Side-chain variation in a minibinder against a DUF3703 domain-containing protein

The target was a DUF3703 domain-containing protein from Pseudomonadota, with the sequence MTMTQSPQSRQRAAYDYLLQRWRTSVDAPTEQRWRYLEAAHVVGQNRLGLHWRAHWQMLRFARQLGDAPEARGQWARLGLTLVGHLVRRLPQGNIGRASVPALRPMVPSVAVRACITEAMQATQPPGTPGASEMSQIDL

The starting minibinder had the sequence MSFFDYDPNLSFRENLKIYKEDLIDDKEELEEILEEYGDEMSPKVKFNLELIIKILEIIIKAI

The predicted pose of the binder on its target:
């Protein structure tokens, strides 16, 4: 029996790192700040609370930017996330990006994957080098 | 239509235990969100979150 870091604990650590980077990157280009939020969404999308929180932050950011279409889209996703996770249909089906094929390499863009890699490296237990860790990006 | 992912390699009781733990984690995150952002939320958003939290509590207690 071992007490190694669980997949859920690793997920939460990377997720929290990405939200913190979004919060503190106020001087970064808006596009980069979206990449951190998108990465958080990808990392947390299979958990109701993390998934909902990611959309909430996206809504807040869209409102800060004055992007009304994006804000309306995030409002819809907040509601859909709650319902879909309770009936266990969302992670399989598509809710956040329903119009996008799930397995197309839309599986995060290069920029989003770079953010995820940054988060995984920054929150990895000491002594574990991970130059190109791909397993955490899928699924 | 199923309301949770069922793993046929596990017993029904084991599947419920995993689902219960997931629901507890989800509820805790939503409670943290309410604490952190409640003052920024419209009454409608806050009510919807509180309603979902209550539904989760009922389900968690029942299983």
């Amino acid at each position: 029996m071992t007490m190694t870091q669980s997949p859920q604990s690793r997920q939460r650590a990377a997720y929290d790192y990405l939200l913190q980077r979004w919060r503190t990157s106020v001087d970064a280009p808006t596009e980069q700040r979206w990449r951190y939020l998108e990465a958080a969404h990808v990392v947390g999308q299979n958990r109701l609370g993390l998934h909902w929180r990611a959309h909430w932050q996206m809504l807040r950011f869209a409102r800060q930017l004055g992007d009304a279409p994006e804000a309306r889209g995030q409002w819809a996703r907040l509601g859909l996330t709650l319902v879909g996770h309770l009936v266990r249909r969302l992670p399989q089906g598509n809710i956040g990006r329903a119009s996008v094929p799930a397995l197309r390499p839309m599986v995060p863009s290069v920029a989003v994957r770079a953010c995820i890699t940054e988060a995984m490296q920054a929150t990895q237990p000491p002594g574990t080098p991970g130059a190109s860790e791909m397993s955490q990006i899928d699924l | 239509m199923s309301f949770f992912d069922y793993d046929p390699n596990l017993s029904f009781r084991e599947n419920l235990k995993i689902y219960k733990e997931d629901l507890i984690d989800d509820k805790e995150e939503l409670e943290e969100i309410l604490e952190e952002y409640g003052d920024e939320m419209s009454p409608k958003v806050k009510f919807n979150l509180e309603l979902i939290i209550k539904i989760l509590e009922i389900i968690i207690k029942a299983i």

All structures and binding effects described here were computed, and experiments would be needed to confirm them.

The first step put phenylalanine in place of binder Ser2 and valine in place of Leu49, and the variant scored level with the starting design, which remained the reference. Ser2, in a loop, had no lasting contact with the target, while Leu49, in the second helix, rested against target Trp52. The variant could not be placed reliably on the target, so its contacts offered no explanation.

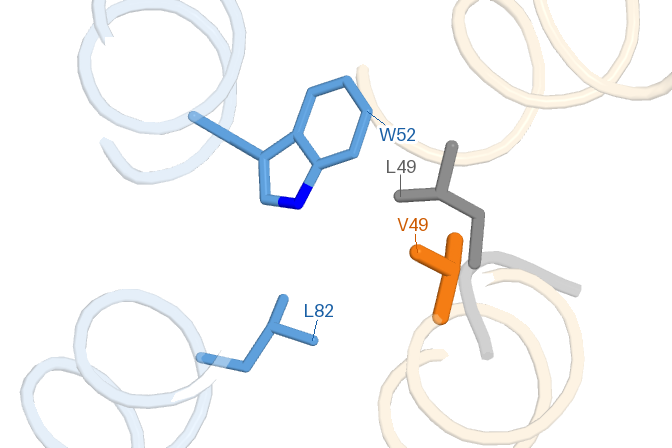
Valine in place of binder Leu49 near target Trp52 and Leu82, with the old side chain gray, the new one orange and target residues blue. These views use one predicted model apiece and draw its polar contacts as dashes; only those that persist from model to model count as bonds in the text.

With methionine in place of binder Asp26, predicted affinity decreased. From the first helix, the aspartate had formed a salt bridge with target Arg47, lain against Leu48 and hydrogen-bonded to the backbone of Gly49. The variant's binding mode was uncertain, but methionine has no carboxylate to make those polar contacts, which probably accounted for the loss.

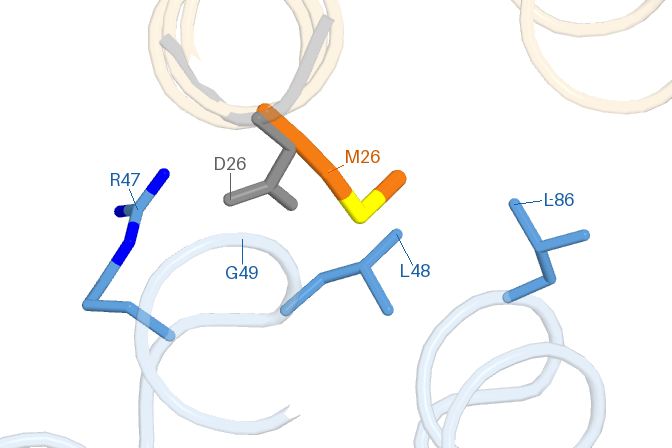
Methionine in place of binder Asp26, overlaid on the earlier pose, with target Arg47, Leu48, Gly49 and Leu86.

Glutamate in place of binder Phe3, together with phenylalanine in place of Glu40, scored below the reference. Phe3 had only grazed target Arg88, whereas Glu40 had formed a salt bridge with target Arg60. Losing that charge pair was a plausible cause, although the mutations were not separated and the modelled complex was unreliable.

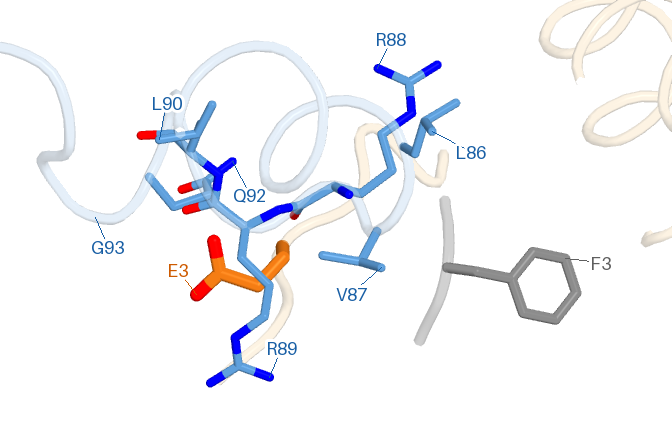
Glutamate in place of binder Phe3, overlaid on the earlier pose, near target Arg88, Arg89 and Leu90.

Threonine in place of binder Ile52 increased predicted affinity, and this variant became the reference. Both side chains lay against target Leu82 from the second helix, but the binder shifted. Its Glu40 now reached target Trp56, its Val45 met target Leu78, and its Asn48 hydrogen-bonded to target Trp52. The gain seemed to come from this repositioning more than from any contact of the threonine itself.

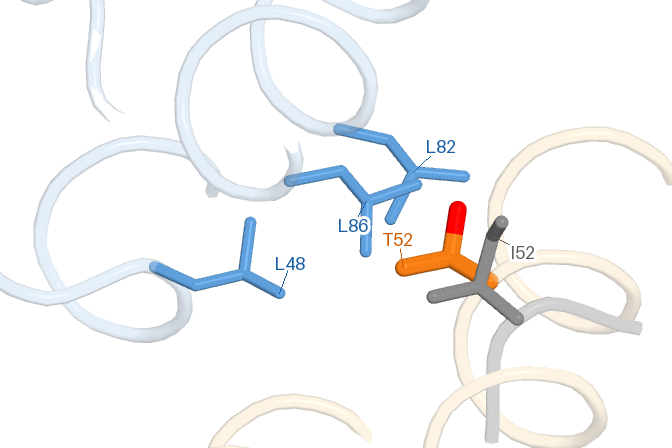
Threonine in place of binder Ile52, with target Leu48, Leu82 and Leu86.

The fifth step combined asparagine in place of binder Asp5 with phenylalanine in place of Asn48, and it scored below the reference. Position 5 gave up only a faint contact with target Arg88. At position 48, the hydrogen bond to target Trp52 was exchanged for a ring that hardly reached Leu82, probably the more costly change. Binder Ile55 gained target Leu86, but binder Leu30 lost target Trp52, and binder Val45 lost target Trp56 and Leu78.

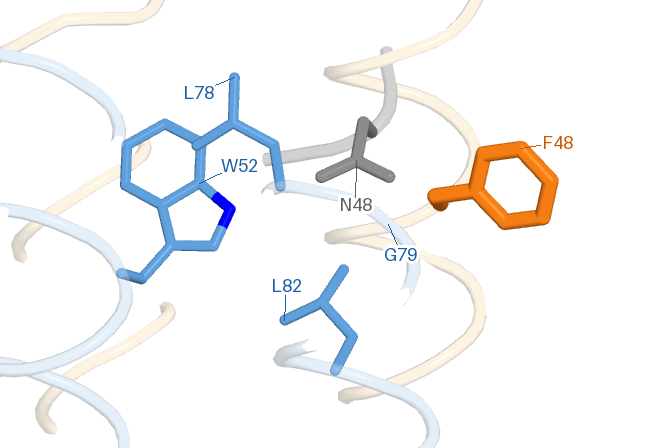
Phenylalanine in place of binder Asn48, with target Trp52, Leu78, Gly79 and Leu82.

Lysine in place of binder Leu30 caused a large decrease in predicted affinity. The leucine, in the first helix, had covered target Gly49 and Trp52. No dependable pose emerged for the variant, but burying a charge against this nonpolar patch would be expected to carry a heavy penalty.

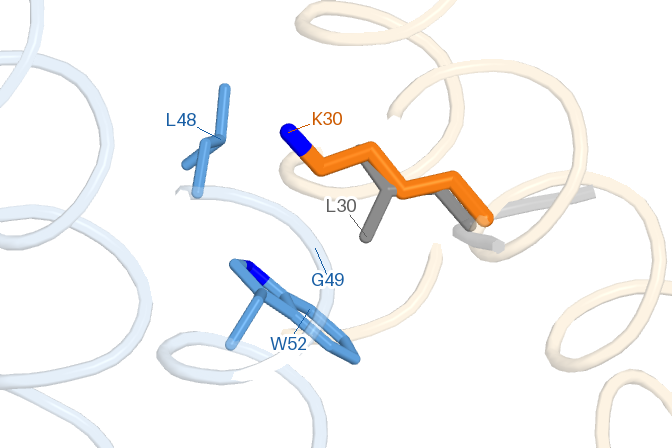
Lysine in place of binder Leu30, overlaid on the earlier pose, with target Leu48, Gly49 and Trp52.

Leucine in place of binder Lys44 scored far above the reference and was carried forward. Either residue leaned on target Trp75 from the second helix, and binder Glu29 gained a contact with target Leu50. Leucine may have suited the indole ring better, or the benefit may have come from removing a positive charge near an arginine-rich target.

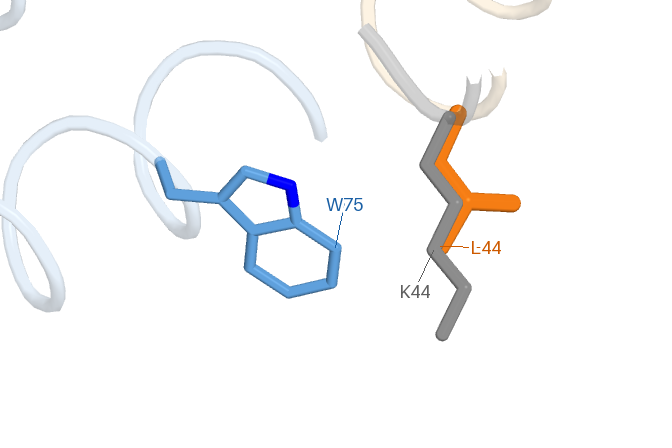
Leucine in place of binder Lys44, beside target Trp75.

When glutamine was put in place of binder Asp25, predicted affinity decreased sharply. The aspartate, in the first helix, had only skimmed target Arg47, and the glutamine made an equally light contact with target Gln8. Binder Glu29 also lost target Leu50. These small changes did not explain so large an effect, though longer-range attraction between the aspartate and the arginine may have mattered.

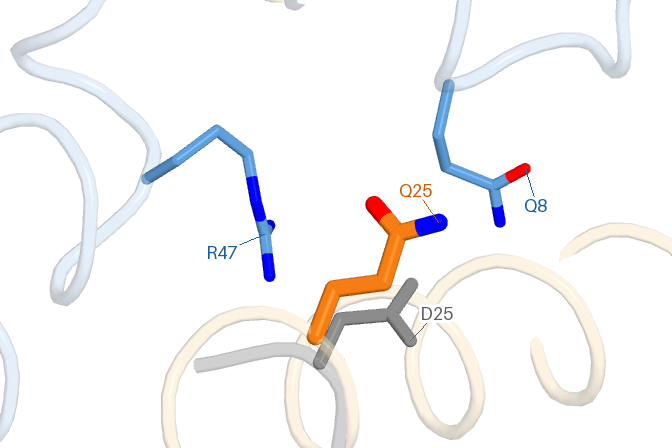
Glutamine in place of binder Asp25, with target Gln8 and Arg47.

The ninth step introduced tyrosine in place of binder Phe4, glutamate in place of Tyr37, alanine in place of Asn48 and isoleucine in place of Thr52. The combination scored below the reference. Tyr4 kept the contacts with target Arg88 and added His85, while binder Ile52 stayed on target Leu82. Binder Glu37 traded the tyrosine's packing against target Trp56 and Arg60 for salt bridges to Arg53 and Arg60. Hydrogen bonds disappeared between binder position 48 and target Trp52, and between binder Asp26 and the backbone of target Gly49. Those losses may have outweighed the gains, but no single mutation could be blamed.

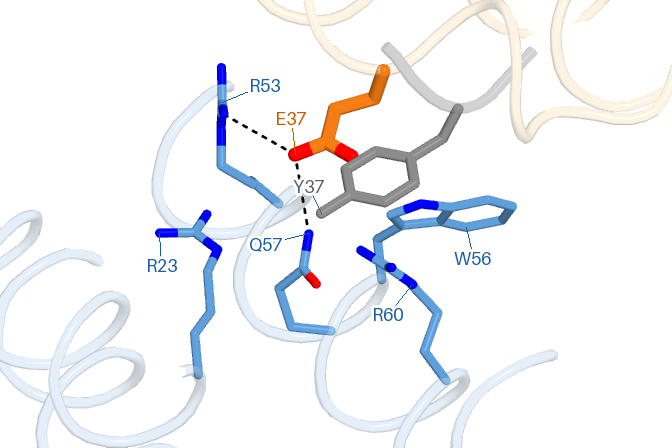
Glutamate in place of binder Tyr37, with target Arg23, Arg53, Trp56, Gln57 and Arg60.

Methionine in place of binder Leu49 scored far below the reference. It still touched target Trp52, and new contacts formed elsewhere with target Trp75, Leu82 and Leu86. However, binder Asp26 lost its hydrogen bonds to the backbone of target Leu48 and Gly49, and binder Glu29 left target Leu50. The longer side chain may have altered how the binder sat, at the expense of the first helix.

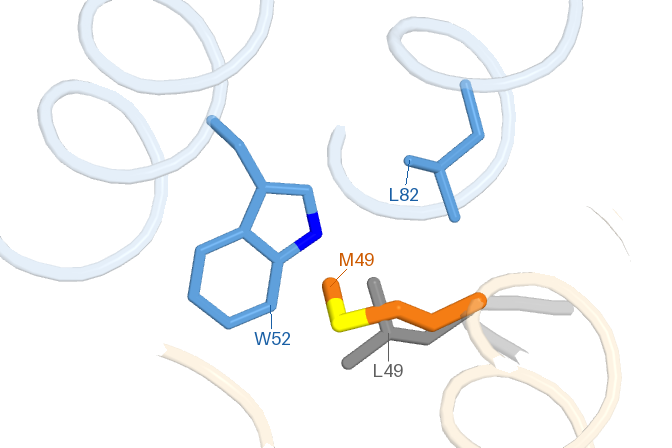
Methionine in place of binder Leu49, with the old binder overlaid on the new pose, near target Trp52 and Leu82.

Isoleucine in place of binder Thr52, now as a single mutation, left predicted affinity about unchanged, and the reference kept its threonine. The contact with target Leu82 persisted, and binder Val45 gained one with target Trp75. The earlier advantage of threonine thus appeared to depend on the surrounding sequence, which by now included Leu44.

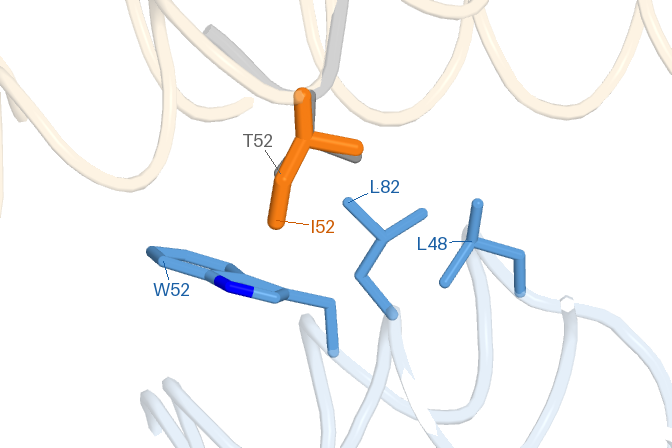
Isoleucine in place of binder Thr52, with target Leu48, Trp52 and Leu82.

The twelfth step paired glutamate in place of binder Tyr37 with glycine in place of Leu44. Predicted affinity increased, and both mutations entered the reference. Glu37 formed salt bridges with target Arg23 and Arg53 while still lying against Trp56, whereas binder Gly44 scarcely reached target Trp75. Binder Tyr19 and Leu23 engaged target Leu86, and binder Asp22 paired with target Arg88, as contacts with target Arg47 and the backbone of Leu48 were lost. An acid plausibly suited the arginines around position 37, though neither mutation was tested alone. That glycine was tolerated suggested that the earlier gain at position 44 owed much to removing lysine.

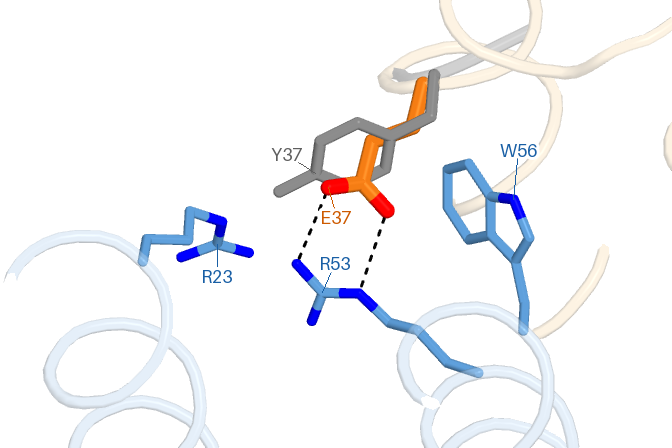
Glutamate in place of binder Tyr37, with the old binder overlaid on the new pose, near target Arg23, Arg53 and Trp56.

A variant with valine in place of binder Leu30 and glycine in place of Asn48 scored far below the reference. Leucine had spanned target Leu48, Gly49 and Trp52, but the shorter valine reached only Leu48. Glycine could not reproduce the asparagine's hydrogen bond to target Trp52 and may also have loosened the helix. Although binder Ile33 now met that tryptophan, both mutations removed a contact with it, a likely source of the decrease.

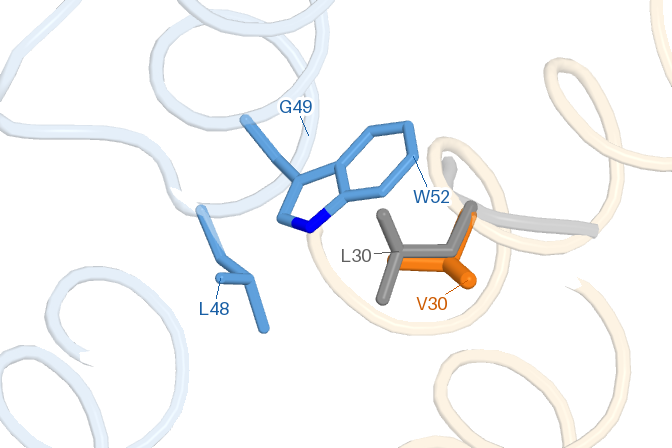
Valine in place of binder Leu30, with target Leu48, Gly49 and Trp52.

The fourteenth step put tryptophan in place of binder Phe4, leucine in place of Ile33, glutamine in place of Val45 and alanine in place of Leu49, and predicted affinity decreased. Trp4 largely lost the contact with target Arg88. Binder Leu33 left target Gly49 and gained Trp52 and Trp56, and binder Ala49 still touched target Trp52. The valine had nestled among target Trp52, Trp56 and Trp75, whereas the glutamine retained only Trp75. The binder also shifted, regaining target Arg47 but losing Leu86. A polar amide probably fitted the tryptophan cluster poorly, though its share of the effect was not isolated.

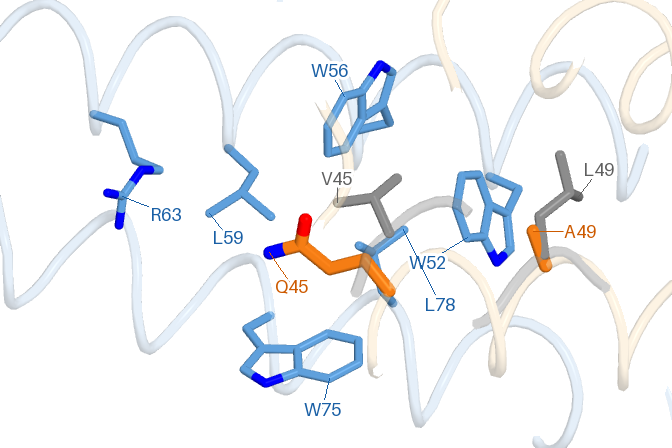
Glutamine in place of binder Val45 and alanine in place of Leu49, near target Trp52, Trp56, Trp75 and Leu78.

Next came glutamine in place of binder Phe3, tyrosine in place of Asp5, lysine in place of Asp22 and isoleucine in place of Thr52. This variant scored above the reference and replaced it. Phe3 had rested on target Arg89, Leu90 and Pro91, whereas binder Gln3 and Tyr5 only brushed that loop. Binder position 22 exchanged its salt bridge with target Arg88 for a hydrogen bond to His85. Binder Ile52 kept target Leu82, and binder Asp26 recovered its hydrogen bond to the backbone of target Leu48. The new hydrogen bonds offered a possible explanation, but the gain could be assigned only to the whole set.

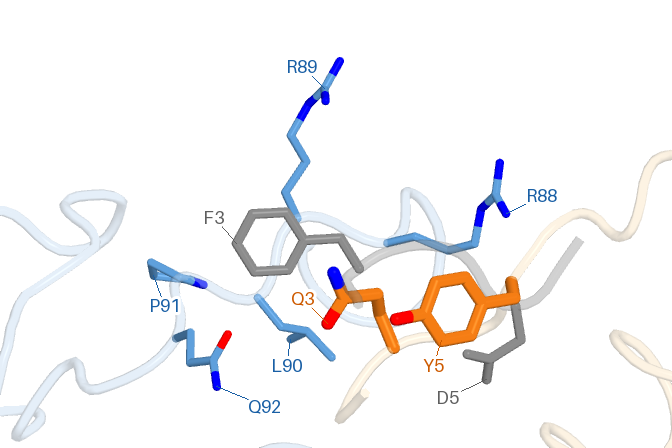
Glutamine in place of binder Phe3 and tyrosine in place of Asp5, with target Arg88 to Gln92.

Valine in place of binder Ile52 scored about the same as the reference, which was retained. Valine preserved the contact with target Leu82, while binder Glu37 paired with target Arg23 and binder Leu56 met target Leu48. Any of the beta-branched side chains seemed sufficient at this position.

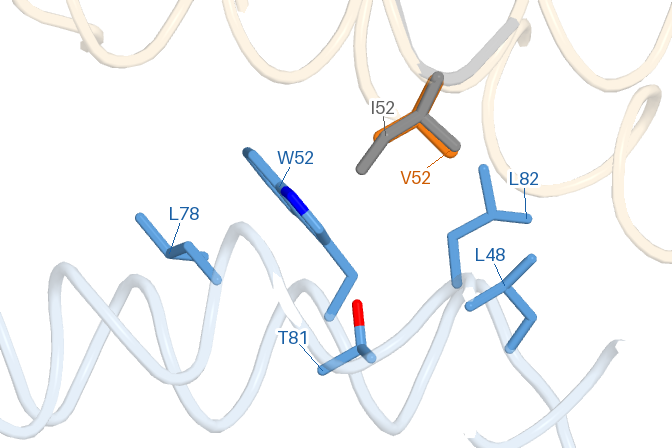
Valine in place of binder Ile52, with target Leu48, Trp52, Leu78, Thr81 and Leu82.

The seventeenth step combined leucine in place of binder Lys22, arginine in place of Glu29, serine in place of Leu30 and alanine in place of Val45. Predicted affinity decreased greatly. Leu22 lost the hydrogen bond to target His85, and binder Arg29 put a positive charge where glutamate had paired with target Arg12 and Arg47. The small serine and alanine gave up most of the packing around target Gly49 and the tryptophans, and binder Glu40 lost target Trp56 and Arg60. Charge repulsion and lost hydrophobic contact probably both contributed.

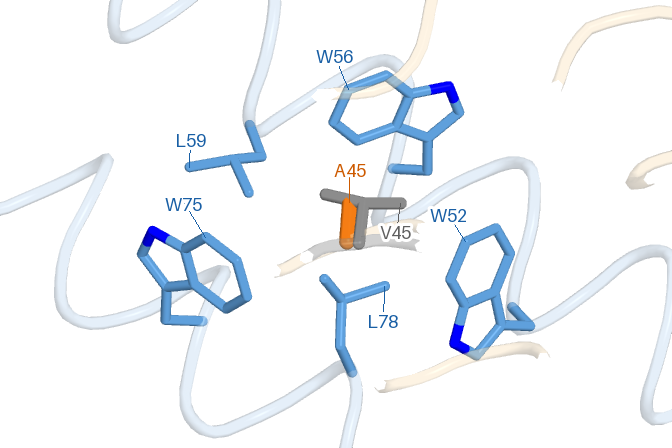
Alanine in place of binder Val45, with target Trp52, Trp56, Leu59, Trp75 and Leu78.

The best design overall came from the fifteenth step. It scored far above the starting design, and its interface was predicted with confidence. It carried glutamine in place of Phe3, tyrosine in place of Asp5, lysine in place of Asp22, glutamate in place of Tyr37 and glycine in place of Lys44, with position 52 returned to isoleucine.

Its sequence was MSQFYYDPNLSFRENLKIYKEKLIDDKEELEEILEEEGDEMSPGVKFNLELIIKILEIIIKAI

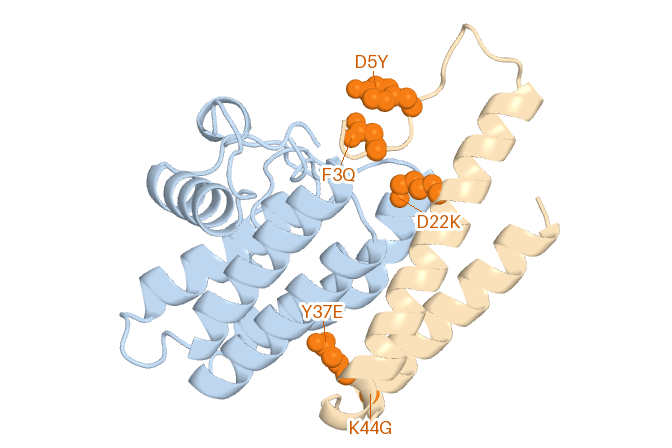
The final complex, with the target pale blue, the binder pale orange and the side chains that differ from the start as orange spheres.

Taken together, the predictions favored a hydrophobic binder face over target Trp52, Trp56 and Trp75, built from Leu30, Met41, Val45 and Leu49, with Asn48 supplying a hydrogen bond to target Trp52. Lysine at binder position 30 and methionine at 49 were each strongly disfavored, and every variant that replaced Val45 or Asn48 scored below its reference, although always alongside other mutations. Binder Leu23, Ile52, Ile55, Leu56 and Ile59 extended the nonpolar face over target Leu82 and Leu86, and position 52 accepted isoleucine, valine or threonine.

Around this core, the predictions favored acidic side chains along the binder's first helix: Asp25, Asp26 against the target backbone, and glutamates at 29, 37 and 40 facing target arginines. The evidence was most direct for the aspartates, each of which was replaced alone. A positive charge was accommodated at binder position 22, near target His85, whereas position 44 did better with leucine or glycine than with lysine. The changes to avoid, on these predictions, were removing or reversing the charges at binder positions 25, 26, 29 and 40, and placing small or polar side chains at 30 and 45.